# An antibody Fv against a YlxR domain-containing protein

The target is a YlxR domain-containing protein from Microbacteriaceae; this sequence may be just one domain of it. The site combines helices, strand residues and loops, including the C-terminal end.

Target sequence: MIAAGQHECQLVGRPRGECKMEPVRTCIGCRMRADRSSLLRVVARDSELVVDEMASLPGRGAWLHPTVACCEQALKRRAFGRALRVSSALDTQTLENRLNG

Starting heavy and light variable domains: VH: DVQLQESGPSLVKPSQTLSLTCSVTGDSITRGVWSWIRKFPGNRLEYMGYVFSERVKHYNPSLKSRISITRDTSKNQYYLDLNSVTTEDTATYYCANYQGFYWGQGTLVTVSA VL: DIVLTQSPATLSVTPGNSVSLSCRASQSVSKFLHWYQQKSHESPRLLIKYATTLESGIPSRFSGSGSGTDFTLSINSVETEDFGMYFCQQLLSAPLTFGGGTKLEIK

This is the structural model for those sequences.
Amino acid sequence: MIAAGQHECQLVGRPRGECKMEPVRTCIGCRMRADRSSLLRVVARDSELVVDEMASLPGRGAWLHPTVACCEQALKRRAFGRALRVSSALDTQTLENRLNG
Amino acid sequence: DVQLQESGPSLVKPSQTLSLTCSVTGDSITRGVWSWIRKFPGNRLEYMGYVFSERVKHYNPSLKSRISITRDTSKNQYYLDLNSVTTEDTATYYCANYQGFYWGQGTLVTVSA
Amino acid sequence: DIVLTQSPATLSVTPGNSVSLSCRASQSVSKFLHWYQQKSHESPRLLIKYATTLESGIPSRFSGSGSGTDFTLSINSVETEDFGMYFCQQLLSAPLTFGGGTKLEIK
Repeated sequence: MIAAGQHECQLVGRPRGECKMEPVRTCIGCRMRADRSSLLRVVARDSELVVDEMASLPGRGAWLHPTVACCEQALKRRAFGRALRVSSALDTQTLENRLNG
Repeated sequence: DVQLQESGPSLVKPSQTLSLTCSVTGDSITRGVWSWIRKFPGNRLEYMGYVFSERVKHYNPSLKSRISITRDTSKNQYYLDLNSVTTEDTATYYCANYQGFYWGQGTLVTVSA
Repeated sequence: DIVLTQSPATLSVTPGNSVSLSCRASQSVSKFLHWYQQKSHESPRLLIKYATTLESGIPSRFSGSGSGTDFTLSINSVETEDFGMYFCQQLLSAPLTFGGGTKLEIK
């Protein structure tokens, strides 16, 4: 038995067997599903939101487009704390500085 | 302070790869998100893609199988490679940061036999 | 993709008069809308960022308004250097998209 979600490659219209199995994640800013390769991972460490550029750090992570729009939407809704299961305020300055460049 | 400048060929033959360089001065390309945009004859602007890091990149679906955007942080440069070009790829190509605060001068690339 | 529709396509105006240019988005882009001016053989010049914020160095006769789907660029007392193309751009989601432009020309 094959669950419907495990056919995402075929459901996205990749005929002729040229299927690219790109992992998909939901951006916590815009709430849209996107290829993981287009999304930045962040994790919490000592009350700081850490940019996990290589998506390699241990622990719970959240995913977002590396854009001001998605960052601001996540901040406005306090989505980082909820997604990372952190009850204290997170310092997001490092992320914001990386995006405003 | 921040300045961007495109460089590369002005003429490319059909079926070849168009390769452009954006040189950035005044800030490190490790800060921010860097993009390529082109303007076709007739004043239509098209976002092509961005690079945030070696892993985190986005490409316009209209170009997905043909485009690559890469960077070299030691040279403070980022690059566009567009494969298998046709005359429809004739455009002025711009590098710009993603937020649109800084733009290069633009470089006209003509695809012609 | 979010489609941006600019109107009118061409706007003829006598210097000294005021004008408004429209940009409508196919879905909400919140405040994530920029306005650019582009003159012949130049790169785009950012005028208004995030719908309403005047970019540094841009004359105060330019202003932006709107949120969501309907946006307006206003130019009070148009000057001769203002003629050229004007584009809106949404920055809510990739792929970024641009409007088709409004040409502002001398009457």

Numbering runs sequentially along each chain, not by an antibody scheme. All structures and binding effects come from computer modelling, not experiment. Each design is built on and compared with the reference, the best design so far, initially the starting Fv.

## Heavy K57V + light F32N

What does exchanging this lysine and phenylalanine do?

Prediction: Binding is much weaker. In the reference, heavy Lys57 forms a backbone-to-backbone hydrogen bond with target Ser37, and light Phe32 packs against target Ala69 and Glu72. Neither replacement keeps a steady contact, and the Fv binds differently. Lost aromatic packing may contribute.

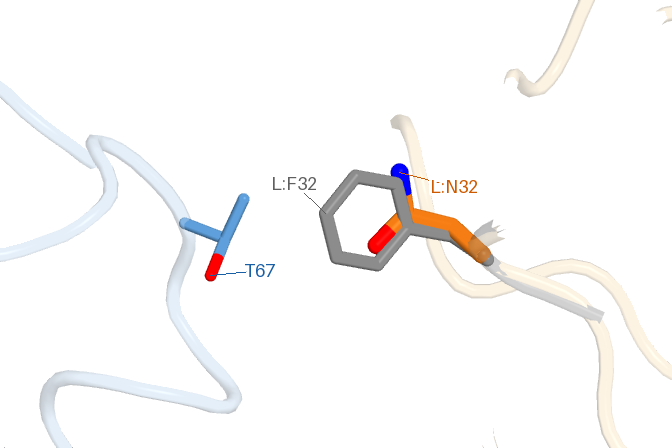
Light F32N near target Thr67, with the old binder overlaid on the new pose (old side chain gray, new orange, target blue). Here and below, any dashes link polar atoms that lie close in one sampled model; the text counts only contacts that most of the models share.

## Heavy G32D + S53E

How do acidic residues fare here?

Prediction: The pair is strongly deleterious. Heavy Gly32 hydrogen-bonds backbone to backbone with target Arg98, and heavy Ser53 rests against target Glu53. The variant has no reliable pose. Aspartate may crowd the close backbone approach, while glutamate may repel target Glu53.

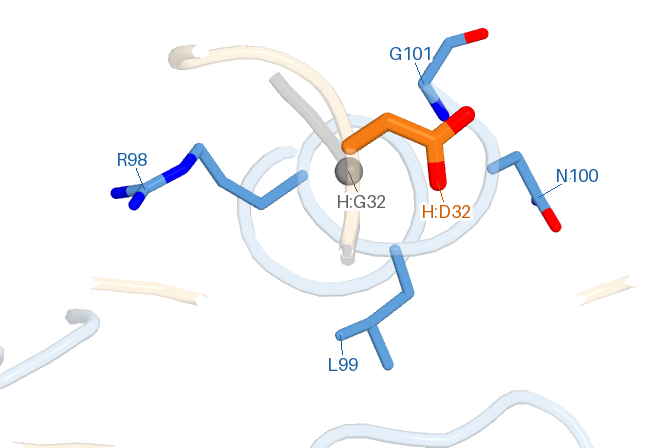
Heavy G32D overlaid on the earlier pose, near target Arg98 to Gly101.

## Heavy F52P + R55S

What follows from these smaller CDR-H2 residues?

Prediction: Binding weakens sharply. Heavy Phe52 packs against target Leu40, Pro66 and Arg98. Heavy Arg55 hydrogen-bonds to the backbone of target Arg36, Leu39 and Glu53 and lies against Met54 and Ala55. The variant cannot be placed confidently, plausibly because proline lacks the ring's broad surface and serine lacks arginine's reach.

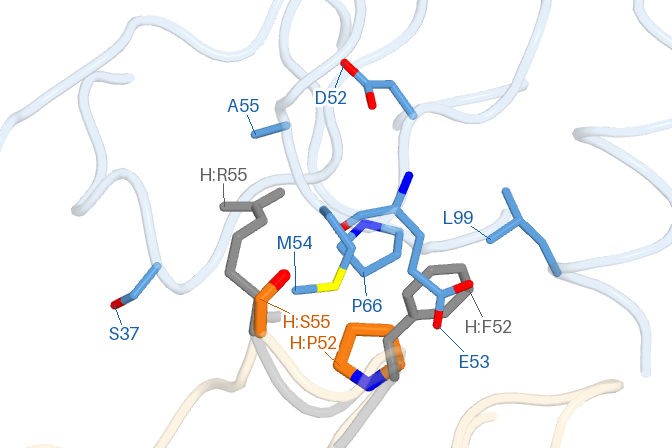
Heavy F52P + R55S overlaid on the earlier pose, near target Glu53, Met54, Ala55 and Pro66.

## Heavy R55G + V56Y

What happens with glycine and tyrosine side by side?

Prediction: The effect is strongly deleterious. Glycine removes the hydrogen-bonding side chain of heavy Arg55. Tyrosine may be too bulky where heavy Val56 fits against target Ser38, Leu39, Leu40 and Pro66. No dependable pose emerges to test either explanation.

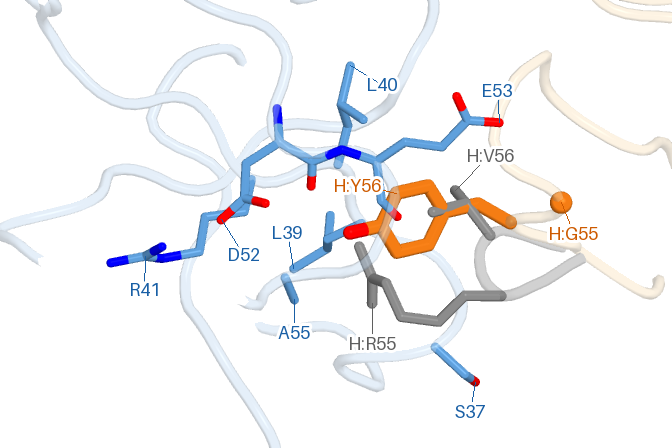
Heavy R55G + V56Y overlaid on the earlier pose, near target Leu39, Leu40 and Glu53.

## Heavy Y50I + S53D

How does binding respond to isoleucine and aspartate here?

Prediction: It is far weaker. Heavy Tyr50 hydrogen-bonds to the backbone of target Ser38 and packs against Pro66; isoleucine, lacking a hydroxyl, only grazes Pro66. Heavy Asp53 makes scant contact with target Glu53, which also loses its salt bridge to heavy Arg71. A new bond from heavy Tyr98 to the target Val68 backbone apparently cannot compensate.

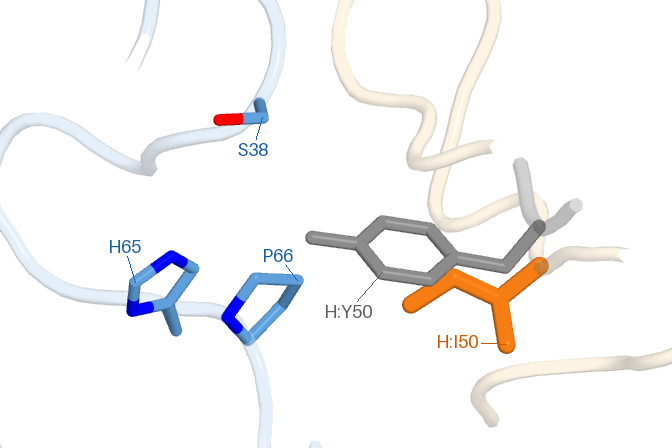
Heavy Y50I with target Ser38, His65 and Pro66.

## Heavy T30N + light L91K

What comes of adding an amide and a positive charge?

Prediction: Binding falls substantially. Heavy Asn30 keeps threonine's backbone hydrogen bond to target Arg98, and light Lys91, like leucine, only brushes target Ala69. Heavy Arg71 loses its salt bridge to target Glu53 and approaches target Arg98. These contacts do not clearly explain so large a drop.

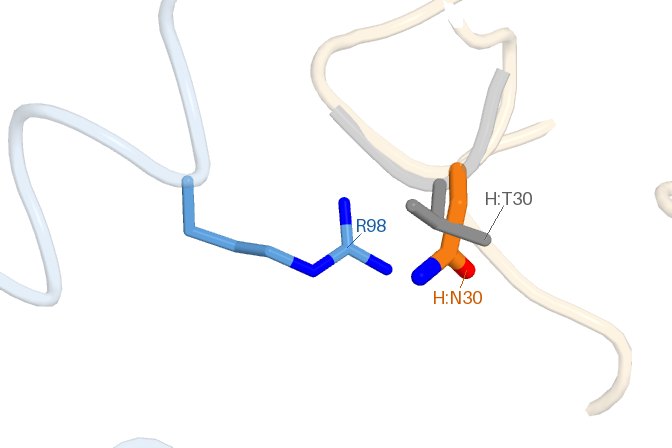
Heavy T30N with target Arg98.

## Heavy Y98S + light F32L

What is the effect of replacing these aromatic residues?

Prediction: It is strongly deleterious. Heavy Tyr98 packs against target Thr67, next to the helix that light Phe32 covers. The variant has no trustworthy pose. Both rings may supply useful surface, although their contributions cannot be separated.

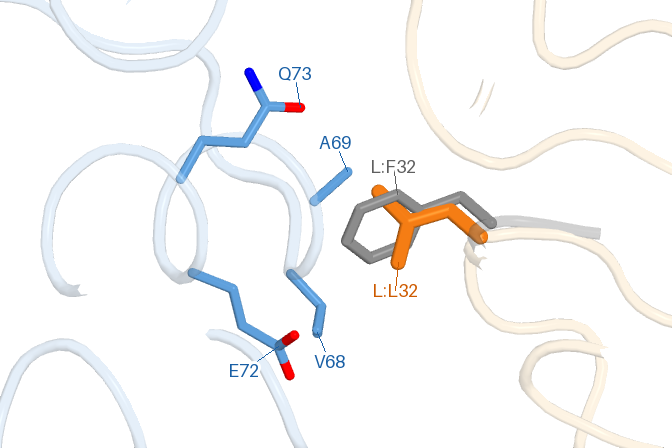
Light F32L overlaid on the earlier pose, near target Val68, Ala69, Glu72 and Gln73.

## Heavy V33T + light S30D

How do threonine and aspartate fare in the CDR1 loops?

Prediction: Binding is stronger. Heavy Val33 packs against target Pro66; threonine, similar in shape but carrying a hydroxyl, hydrogen-bonds to that residue's backbone. Light Ser30 has no steady contact, whereas aspartate just reaches the oppositely charged target Lys76. Either substitution could help. Heavy Arg71 again loses its salt bridge to target Glu53, so that bridge seems dispensable. This design becomes the reference.

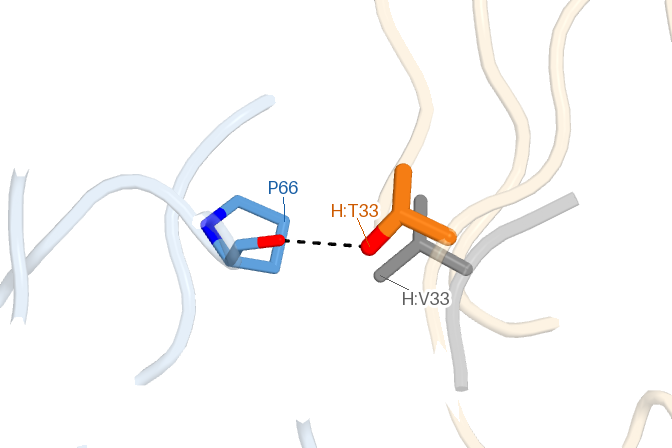
Heavy V33T with target Pro66.

## Heavy F52N + light L92Y

What if one chain loses a ring and the other gains one?

Prediction: The combination is highly deleterious. Heavy Phe52 now packs against target Leu99 as well as Leu40, Pro66 and Arg98, while light Leu92 skims target Ala69 and Gln73. Neither replacement holds a steady contact. The pose shifts, and heavy Thr30 and Gly32 lose their bonds to target Arg98. Polar asparagine probably suits this largely hydrophobic patch poorly.

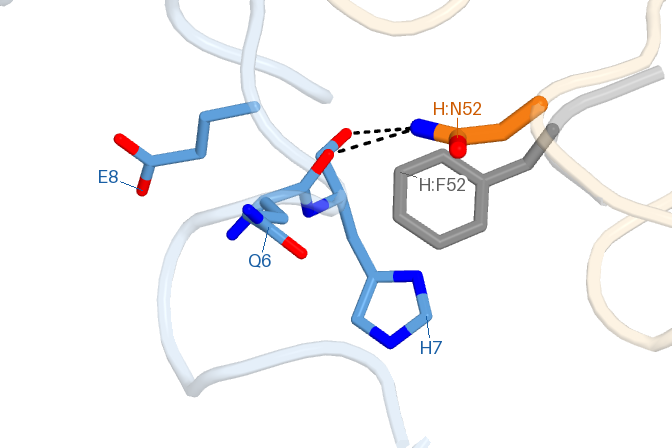
Heavy F52N near target Gln6, His7 and Glu8, with the old binder overlaid on the new pose.

## Heavy T33M + F52I

How do aliphatic side chains perform at these positions?

Prediction: Binding is weaker. Heavy Met33 packs against target Leu99 but gives up threonine's hydrogen bond to Pro66. Heavy Ile52 retains packing on Pro66 and gains a backbone bond to target Arg98, but loses the ring's packing on Leu40, Arg98 and Leu99. Hydrophobic character alone seems not to replace the original fit.

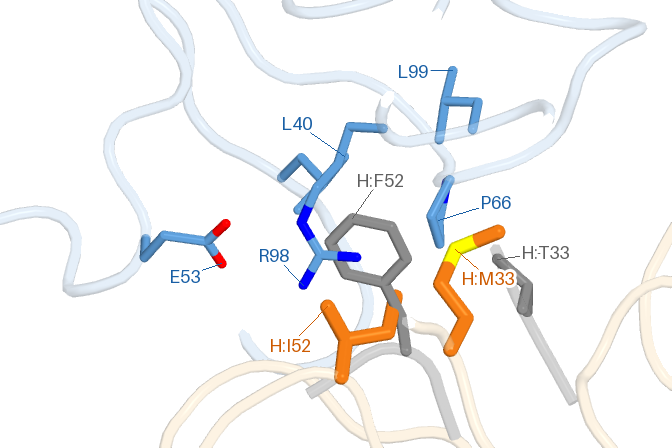
Heavy T33M + F52I with target Leu40, Pro66, Arg98 and Leu99.

## Heavy G32N + light S93K

What results from larger polar residues here?

Prediction: Binding is much weaker. Light Ser93 has no steady target contact, whereas heavy Gly32 bonds to the target Arg98 backbone. As with G32D, no reliable pose forms. The repetition suggests little room for a side chain, though neither design isolates this position.

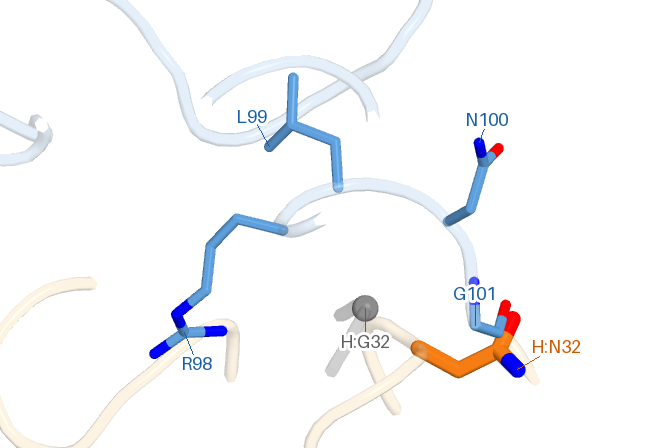
Heavy G32N overlaid on the earlier pose, near target Arg98 to Gly101.

## Heavy V56Y + K57P

How does a tyrosine–proline pair affect CDR-H2?

Prediction: It is severely deleterious, and the pose is uncertain. Tyrosine may again overfill heavy Val56's space beside target Ser38, Leu39 and Pro66. Proline restricts the backbone and lacks an amide hydrogen, which could disrupt the bond heavy Lys57 makes with target Ser37.

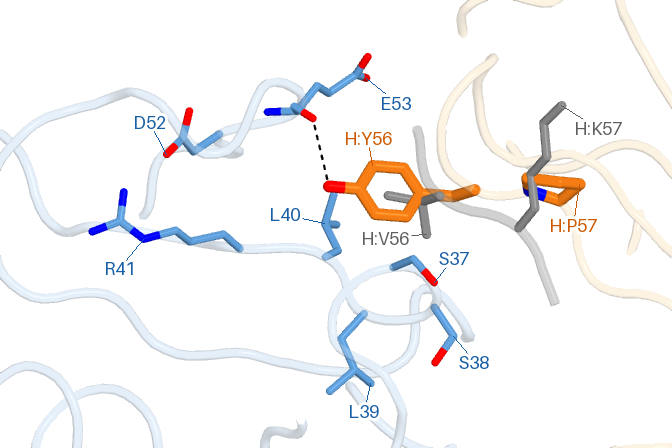
Heavy V56Y + K57P near target Ser37 to Arg41.

## Heavy D27A + N97S

What does shortening these polar side chains do?

Prediction: The pair is beneficial. Heavy Asp27 grazes target Gly101, while heavy Asn97 packs against it and hydrogen-bonds to its backbone. Neither replacement contacts the target steadily, so the contacts do not explain the gain. Removing an acid near the target's C-terminal carboxylate might ease repulsion. Both substitutions join the reference.

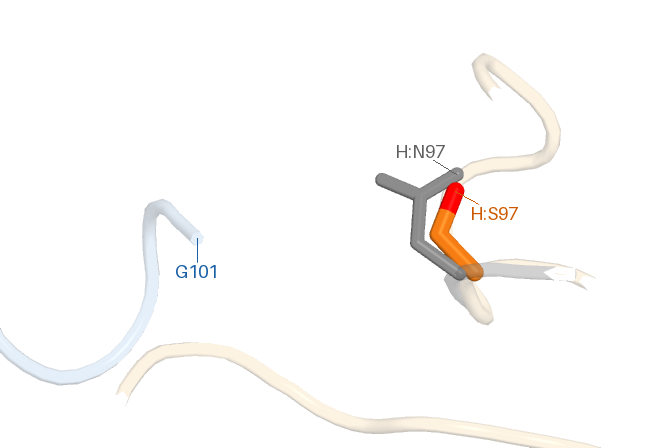
Heavy N97S with target Gly101.

## Heavy F52L + R55F

What happens with leucine and phenylalanine in CDR-H2?

Prediction: Binding drops steeply. Heavy Leu52 keeps most of phenylalanine's packing and adds a backbone bond to target Arg98, but misses Leu99. Heavy Phe55 packs only against target Met54 and cannot reproduce arginine's bonds to the backbone of Arg36, Leu39 and Glu53. Losing that network is a likely contributor.

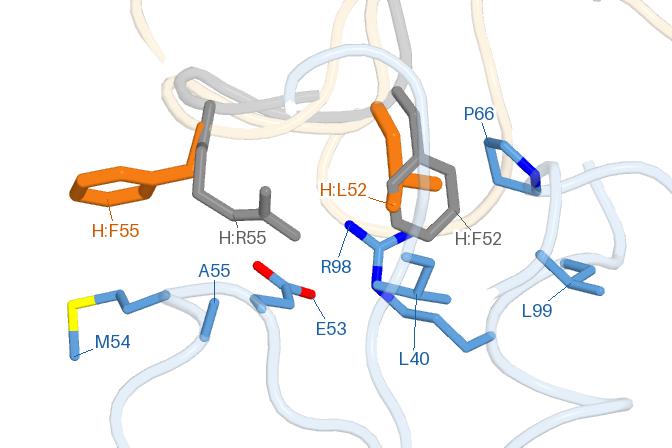
Heavy F52L + R55F with target Leu40, Glu53, Met54, Pro66 and Leu99.

## Heavy R31S + S53A

How does the Fv respond to serine and alanine here?

Prediction: Binding is far weaker. Heavy Arg31 packs against target Asn97 and hydrogen-bonds to its backbone; the shorter serine only brushes Asn97 and Arg98. Heavy Ala53 packs against target Glu53, which Ser53 only grazes in this reference. Although unchanged, heavy Arg55 loses its bonds to the target backbone, suggesting that the disturbance spreads.

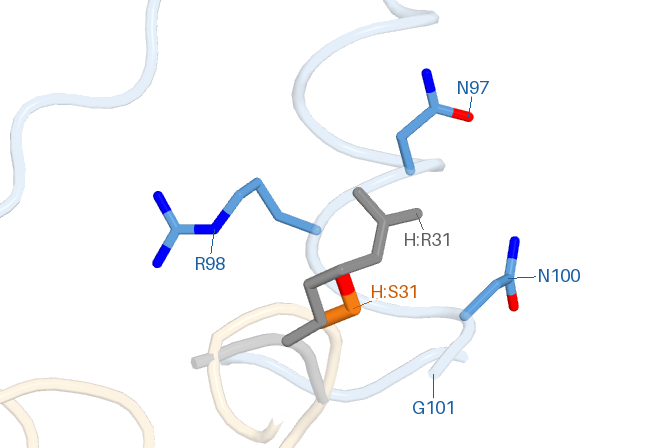
Heavy R31S with target Asn97, Arg98, Asn100 and Gly101.

## The resulting design

The best design carries heavy D27A + V33T + N97S and light S30D. Its modelled interface is confident, and its predicted binding is stronger than the starting Fv's.

Final sequences: VH: DVQLQESGPSLVKPSQTLSLTCSVTGASITRGTWSWIRKFPGNRLEYMGYVFSERVKHYNPSLKSRISITRDTSKNQYYLDLNSVTTEDTATYYCASYQGFYWGQGTLVTVSA VL: DIVLTQSPATLSVTPGNSVSLSCRASQSVDKFLHWYQQKSHESPRLLIKYATTLESGIPSRFSGSGSGTDFTLSINSVETEDFGMYFCQQLLSAPLTFGGGTKLEIK

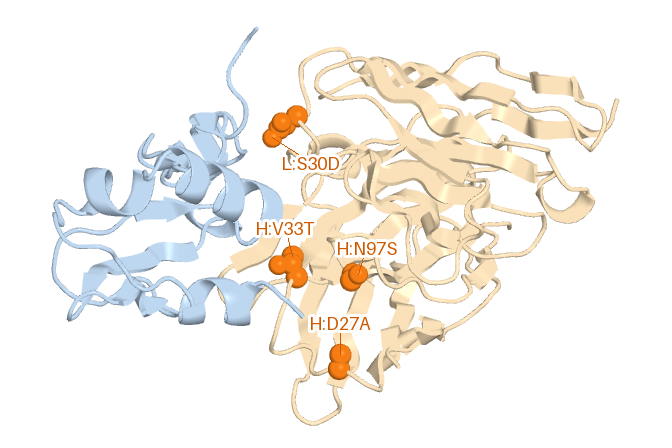
The final complex, with the target pale blue, the binder pale orange and side chains that differ from the start as orange spheres.

## What this target wants

Since substitutions come in pairs, preferences at single positions remain inferences. The predictions favor a CDR-H2 with aromatic heavy Phe52 on the patch around target Pro66, compact heavy Val56 beside it, and heavy Tyr50 and Arg55 donating hydrogen bonds to the target backbone. Heavy position 57 should preserve its backbone pairing with target Ser37.

In CDR-H1, they favor long heavy Arg31 against target Asn97, glycine at heavy 32, and a small hydrogen-bond donor such as threonine at heavy 33. Aromatic heavy Tyr98 and light Phe32 cover target Thr67 and the following helix, where light Lys31 pairs with target Glu72. Small residues at heavy 27 and 97 and an acid at light 30 accompany predicted gains.

The predictions argue against acids at heavy 53, added bulk at heavy 32 or 56, proline at heavy 52 or 57, and removing the contacting aromatic rings or heavy Arg31 and Arg55.